# Shaping a nanobody against a putative quinol monooxygenase

How does a binder grip a surface where greasy side chains lie beside charges of both signs? Covering hydrocarbon is generally favorable, but a polar group stripped of water needs a new partner. That is the problem posed by this site, a patch of helix and strand on a putative quinol monooxygenase from Gammaproteobacteria.

Target sequence: MNKVTLKGYIIVSSSDLKAIKGELARHIQLTRTEPGCLVFEVIQDSANPCRFDVYEEFVDNIAFQAHQARVKSSYWGEITAPLYGDDS

Starting nanobody: QVQLVESGGSLVQPGGSLRLSCAASGRPLGSYATGWFRQAPGKEREFVAAIAWLDDSPNYADSAKGRFTLSRDNTKNTVYLQMNSLKPDDTAVYYCAASRNVSLPRRPEDYDYWGQGTQVTVSS

Co-folded model of the target and the binder:
């Protein structure tokens, strides 16, 4: 079993911050209920409230690929795709 | 893998104040809903207060409203419960807990990580 570990971040505009917090909360909850998601943590940066650091662990690559497929077809995936592409 | 350690419980007179601390290690509390529960002898563990992920507005049990204040310091990975105007009925073991559920769960069954508890005794 090859656990998948990922670190990343997103930076949002200050005008989008409130809406993104709501969508991010939903995204965390959906991700944490996915089969094979071991850890999914999001921390708002203390110095830059528009920056969120993300830490993820999945039990194997199959679980991670299933996660990516769900995100890609979701509203969250649409609005954050440019932010993940440079860092994942 | 989250370890939660409560401290600050002691014996205090009615009307007194006490501040409980819950230090976390292993994982950042700022990514979880966090709360306080208490259990008096012969009673079930009951909800006291909780704060959701990224929310600055804690939710309180009716017995705690106006007297207790929950706060979270993510730089110290610590959650606090400030308890004022303490009454004998507040006597209990107080537990810190954290949940993978980002909404505000009120039942003990909805929390995934628990501390060992700290004893608060209010007696005249």
């Amino acid at each position: 079993m090859n656990k998948v570990t990922l670190k990343g971040y997103i930076i949002v505009s200050s005008s989008d911050l409130k809406a993104i917090k709501g969508e991010l909360a939903r995204h965390i909850q959906l991700t944490r209920t996915e089969p094979g998601c071991l850890v999914f943590e999001v921390i708002q940066d203390s110095a830059n409230p528009c920056r969120f650091d993300v830490y993820e662990e999945f039990v194997d690559n199959i679980a991670f690929q299933a996660h990516q497929a769900r995100v890609k077809s979701s509203y969250w995936g649409e609005i954050t795709a440019p932010l993940y592409g440079d860092d994942s | 893998q989250v370890q939660l350690v409560e401290s600050g419980g002691s014996l205090v007179q009615p009307g007194g104040s006490l501040r409980l601390s819950c230090a976390a290690s292993g994982r950042p509390l700022g990514s979880y809903a966090t709360g306080w529960f208490r259990q008096a002898p012969g009673k079930e563990r009951e909800f006291v207060a909780a704060i959701a992920w990224l929310d600055d507005s804690p939710n309180y049990a009716d017995s705690a409203k106006g007297r207790f204040t929950l706060s979270r310091d993510n730089t110290k990975n610590t959650v606090y419960l400030q308890m004022n105007s303490l009454k004998p009925d507040d006597t209990a073991v107080y537990y810190c807990a954290a949940s993978r559920n980002v909404s505000l769960p009120r039942r003990p069954e909805d929390y995934d990580y628990w501390g060992q508890g700290t004893q608060v005794t209010v007696s005249s």

All structures and outcomes here come from a model's predictions, not from measurement. Numbering runs sequentially along each chain, without an antibody scheme. Each candidate is built on and compared with the baseline, the best design so far.

## 1. Ser31→Thr

Problem: In the binder's CDR1 loop, Ser31 rests against target Glu41 and hydrogen-bonds to target Arg32 and the Val42 backbone. What does threonine's extra methyl do?

Solution: It is expected to hurt. The model finds no reliable placement for the nanobody, so crowding by the branched side chain is only a guess.

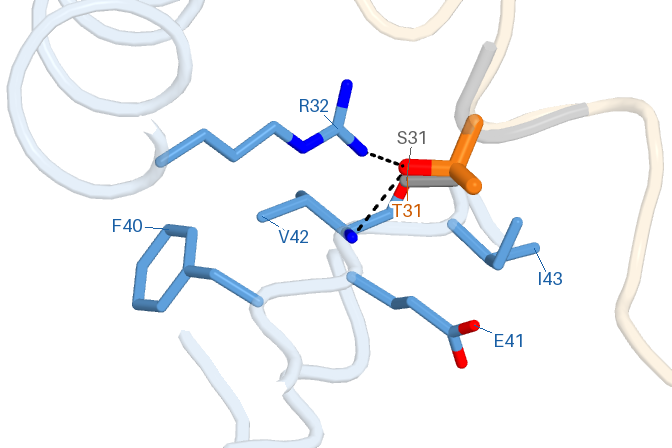
Ser31→Thr near target Arg32, Glu41 and Val42, with the old side chain gray, the new one orange and target residues blue. Each close-up shows one of several predicted models, with close polar atoms joined by dashes; the text counts only contacts that most of the models share.

## 2. Ser31→Thr and Arg100→Leu

Problem: CDR3's Arg100 lies against target Arg32 and hydrogen-bonds with it. What if it becomes leucine alongside the same Ser31 replacement?

Solution: This candidate is a poorer predicted binder, with uncertain docking. Thr31 is unfavorable alone, so we cannot blame Leu100.

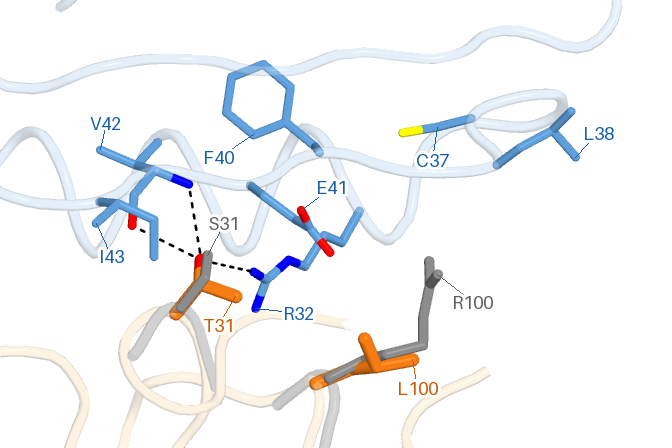
Ser31→Thr and Arg100→Leu near target Arg32, Glu41 and Val42.

## 3. Ser31→Ala

Problem: Suppose Ser31, with its hydrogen bonds to target Arg32 and Val42, loses its hydroxyl. How does alanine fare?

Solution: It is predicted to stabilize the complex and enters the baseline. Ala31 keeps the backbone hydrogen bond to target Arg32 and the contact with Glu41. Small size may matter more here than the lost bonds.

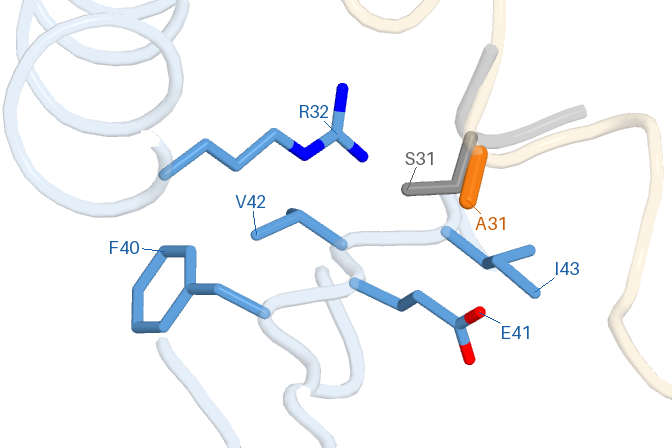
Ser31→Ala near target Arg32, Glu41 and Val42.

## 4. Ala31→Lys

Problem: Ala31 touches both Arg32 and Glu41 of the target. What happens with a long, positive lysine there?

Solution: By the model, binding becomes far less likely, and no dependable arrangement emerges. Like threonine, lysine may be too large, despite the acid nearby.

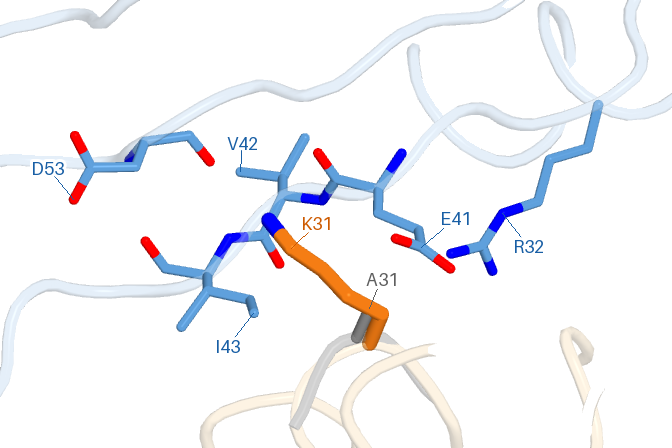
Ala31→Lys overlaid on the baseline's pose, near target Arg32, Glu41 and Asp53.

## 5. Tyr32→Pro

Problem: CDR1's Tyr32 leans on target Arg32 and Glu41, hydrogen-bonding to the latter. How does proline compare?

Solution: It is expected to hurt badly, and the complex is left undefined. Proline lacks the aromatic ring and hydroxyl and also constrains the backbone, any of which could matter.

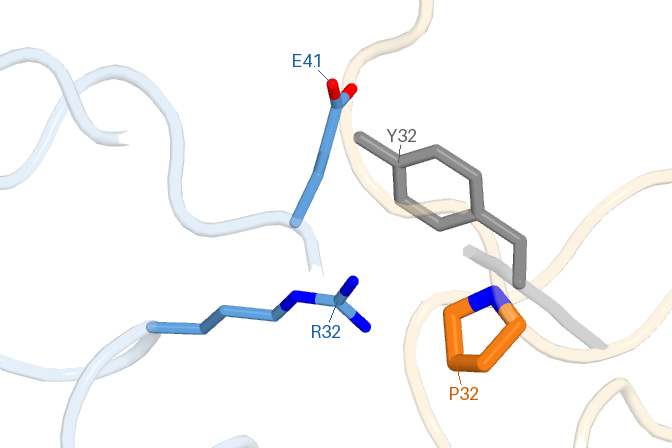
Tyr32→Pro overlaid on the baseline's pose, near target Arg32 and Glu41.

## 6. Arg100→His

Problem: Arg100 meets target Arg32 through packing and hydrogen bonds. What follows from substituting the shorter, mostly neutral histidine?

Solution: Predicted binding is about unchanged, and the baseline stays. His100 retains only its backbone hydrogen bond to target Arg32, suggesting that the binder's arginine side chain is dispensable.

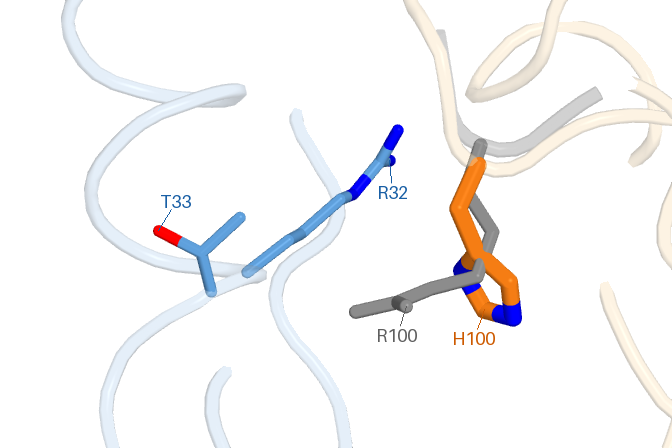
Arg100→His near target Arg32 and Thr33.

## 7. Pro28→Ser

Problem: CDR1's Pro28 sits against Glu41 and Ile43 on a target strand. What does a flexible, polar serine do?

Solution: It is predicted to destabilize the complex. Ser28 still meets target Ile43 but loses Glu41. Proline's ring probably supplies both packing surface and loop stiffness.

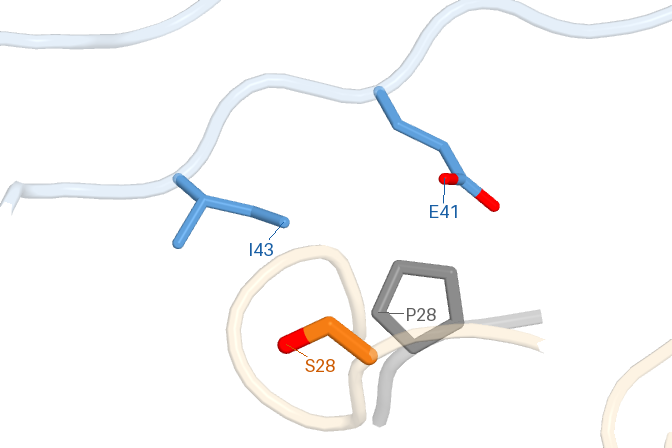
Pro28→Ser near target Glu41 and Ile43.

## 8. Tyr32→Phe

Problem: Tyr32 contacts target Arg32 and hydrogen-bonds to Glu41. What if we remove only its hydroxyl?

Solution: We get a poorer predicted binder. Phe32 merely grazes both target residues, so the hydrogen bond may be what seats the ring.

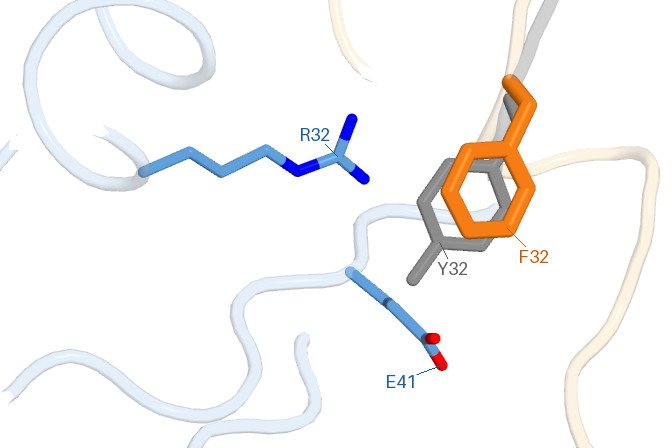
Tyr32→Phe near target Arg32 and Glu41.

## 9. Tyr32→Lys

Problem: Lysine could trade Tyr32's hydrogen bond to target Glu41 for a salt bridge. How does that exchange turn out?

Solution: The candidate is far less likely to bind, by the model, which cannot place it confidently. A flexible cation probably substitutes poorly for the ring, and target Arg32 may repel it.

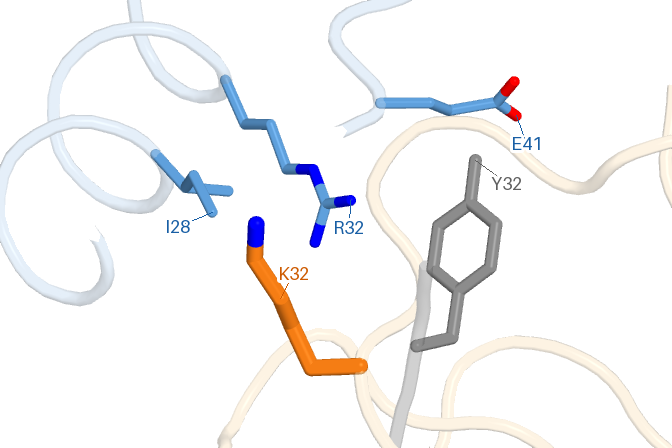
Tyr32→Lys overlaid on the baseline's pose, near target Ile28, Arg32 and Glu41.

## 10. Arg27→Glu

Problem: CDR1's Arg27 forms a salt bridge with target Glu41 and touches target Tyr55. What does reversing its charge do?

Solution: The reversal is predicted to destabilize the complex severely, leaving no trustworthy geometry. The likely cause is that attraction to target Glu41 becomes repulsion.

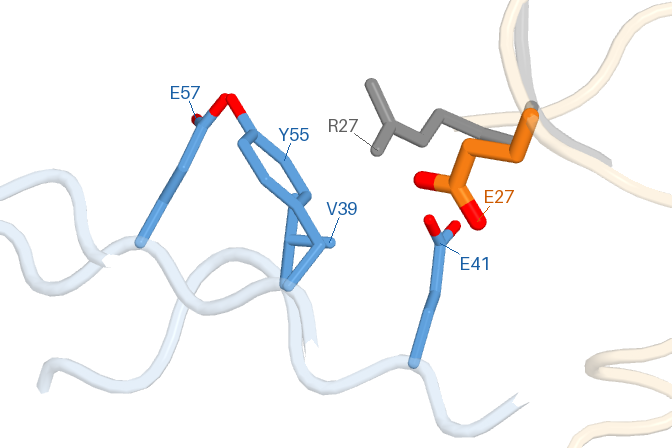
Arg27→Glu overlaid on the baseline's pose, near target Glu41, Tyr55 and Glu57.

## 11. Tyr32→Trp and Val102→Ile

Problem: Tyr32 engages target Arg32 and Glu41. CDR3's Val102 covers Ala25 and Ile28 on the target helix, its backbone hydrogen-bonding to Gln29. What if both binder residues grow?

Solution: The result is a much poorer predicted binder with no settled orientation. Crowding is plausible, but we cannot separate the two replacements.

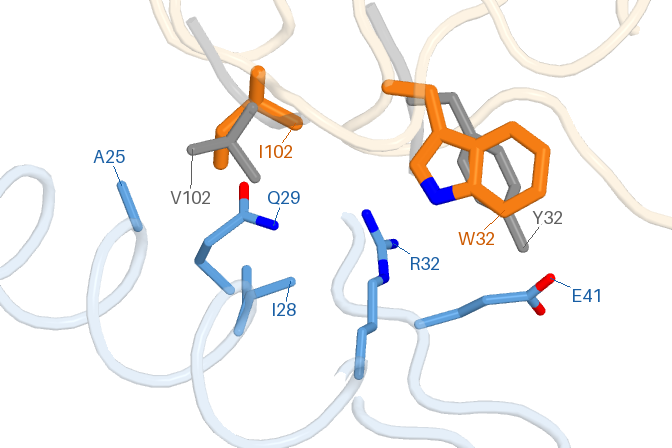
Tyr32→Trp and Val102→Ile overlaid on the baseline's pose, near target Ala25, Ile28, Arg32 and Glu41.

## 12. Tyr32→Phe and Leu54→Phe

Problem: CDR2's Leu54 nestles against target Lys21 and Phe52, while Tyr32 bonds to target Glu41. How does phenylalanine at both binder positions fare?

Solution: The pair is expected to hurt greatly, and its placement is unreliable. The loss exceeds that of Tyr32→Phe alone, suggesting that the bulkier Phe54 adds a cost in this combination.

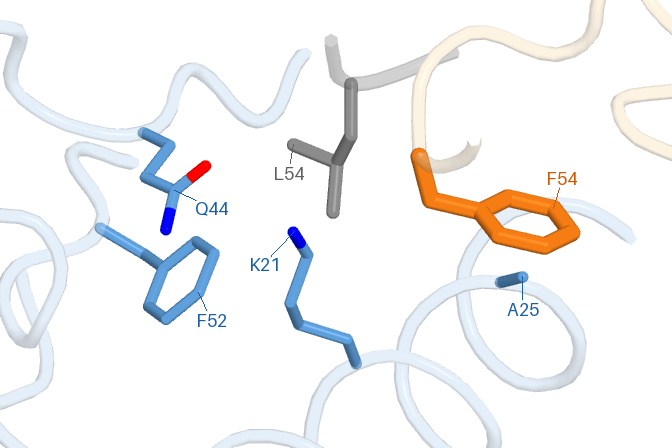
Leu54→Phe near target Lys21, Gln44 and Phe52.

## 13. Arg100→Leu and Asn101→Leu

Problem: In CDR3, Arg100 hydrogen-bonds with target Arg32, and Asn101 with target Gln29. What do two nonpolar leucines do?

Solution: They give a better predicted binder, and both join the baseline. Leu100 keeps the backbone hydrogen bond and packing with target Arg32, while Leu101 only brushes Gln29. Removing a positive charge beside that arginine might contribute, yet histidine makes little difference there. The contacts leave the gain unexplained, and neither leucine can claim it alone.

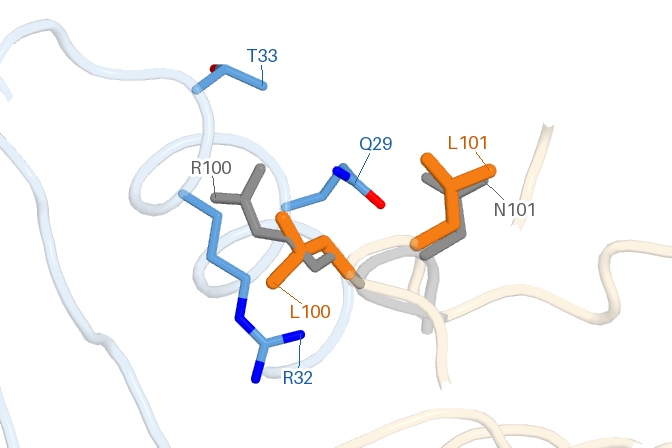
Arg100→Leu and Asn101→Leu near target Gln29, Arg32 and Thr33.

## 14. Gly30→Glu

Problem: CDR1's Gly30 scarcely reaches target Val42 and Ile43. What happens when it gains an acidic side chain?

Solution: The replacement is expected to help and is carried forward. Glu30 rests on target Ile43, although binder Leu54 loses contact with target Phe52. Glutamate's methylene groups may cover nonpolar surface that glycine leaves open.

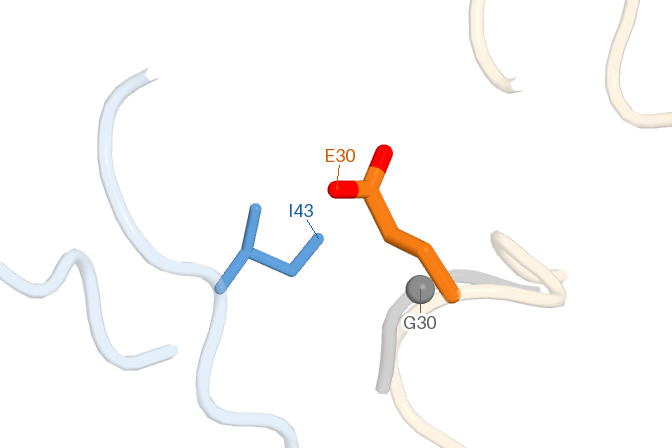
Gly30→Glu near target Ile43.

## 15. Tyr32→Gln

Problem: Tyr32 lies against target Arg32 and donates a hydrogen bond to Glu41. How does glutamine, another donor, compare?

Solution: The model makes binding much less likely and offers no convincing complex. Taken with phenylalanine, this suggests that the position needs ring and hydroxyl together.

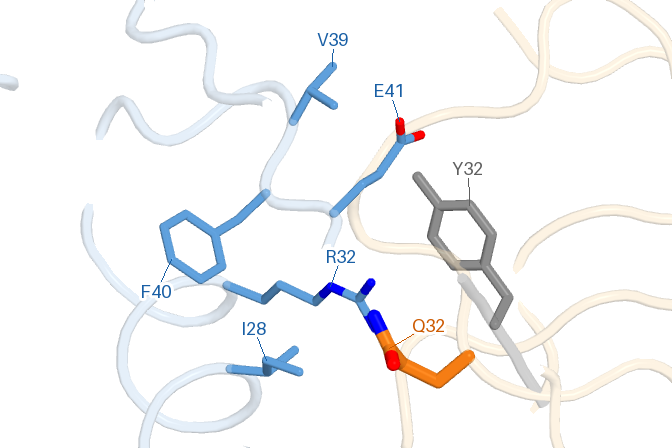
Tyr32→Gln overlaid on the baseline's pose, near target Arg32 and Glu41.

## 16. Ser99→Thr

Problem: CDR3's Ser99 makes only glancing contact with target Arg32. What does an added methyl do here?

Solution: It is predicted to destabilize the complex. Thr99 has no consistent target contact, while binder Leu54 regains target Phe52. These contacts offer little explanation, though branching could alter the loop's shape.

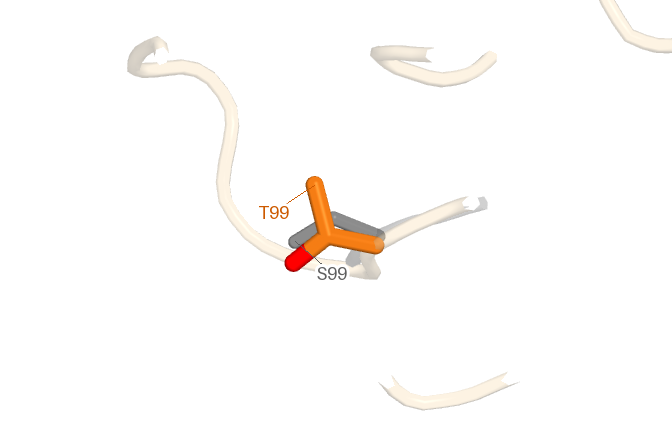
Ser99→Thr, with no target residue close enough to be drawn.

## 17. Arg27→Ser

Problem: Arg27 lies along target Glu41 and Tyr55, pairing its charge with the acid. How does a small, neutral serine fare?

Solution: It is expected to hurt. Ser27 hydrogen-bonds to target Glu41 but loses the salt bridge and packing. The penalty is milder than glutamate's, consistent with a preference for positive charge.

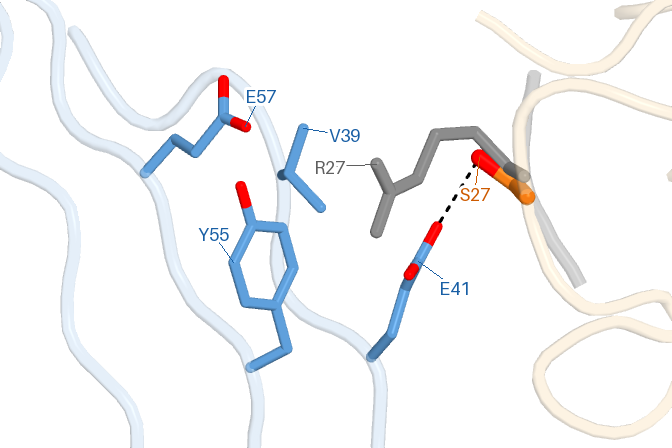
Arg27→Ser near target Glu41, Tyr55 and Glu57.

## What this target wants

The best design is candidate 14, which carries Gly30→Glu, Ser31→Ala, Arg100→Leu and Asn101→Leu. It is a far better predicted binder than the starting nanobody, with moderate confidence in its modelled interface.

Final sequence: QVQLVESGGSLVQPGGSLRLSCAASGRPLEAYATGWFRQAPGKEREFVAAIAWLDDSPNYADSAKGRFTLSRDNTKNTVYLQMNSLKPDDTAVYYCAASLLVSLPRRPEDYDYWGQGTQVTVSS

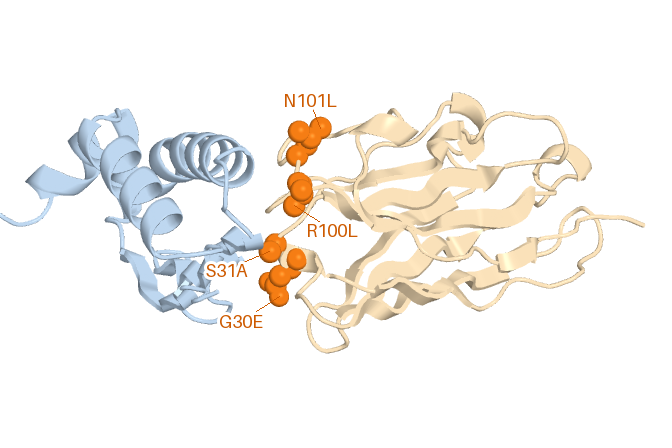
The whole final complex, with the target pale blue, the binder pale orange and side chains that differ from the start as orange spheres.

The predictions favor a CDR1 organized around target Glu41, with a positive Arg27 for the salt bridge, Pro28 for packing, a small Ala31, and Tyr32 with both ring and hydroxyl. Glu30 extends this surface over target Ile43.

In CDR2, Trp53 covers target Leu24, Ala25, Ile28 and Val42, although no candidate tests it, and Leu54 meets target Lys21 and Gln44. In CDR3, Val102 lies on the target helix, and leucines are favored at 100 and 101 as a pair. Position 100 holds target Arg32 through its backbone and appears to need no charge.

The predictions argue against an acid or serine at binder position 27, serine at 28, larger side chains at 31, threonine at 99 and every tested replacement of Tyr32. Extra bulk at 54 or 102 is also suspect, though each is tested only alongside a change to that tyrosine.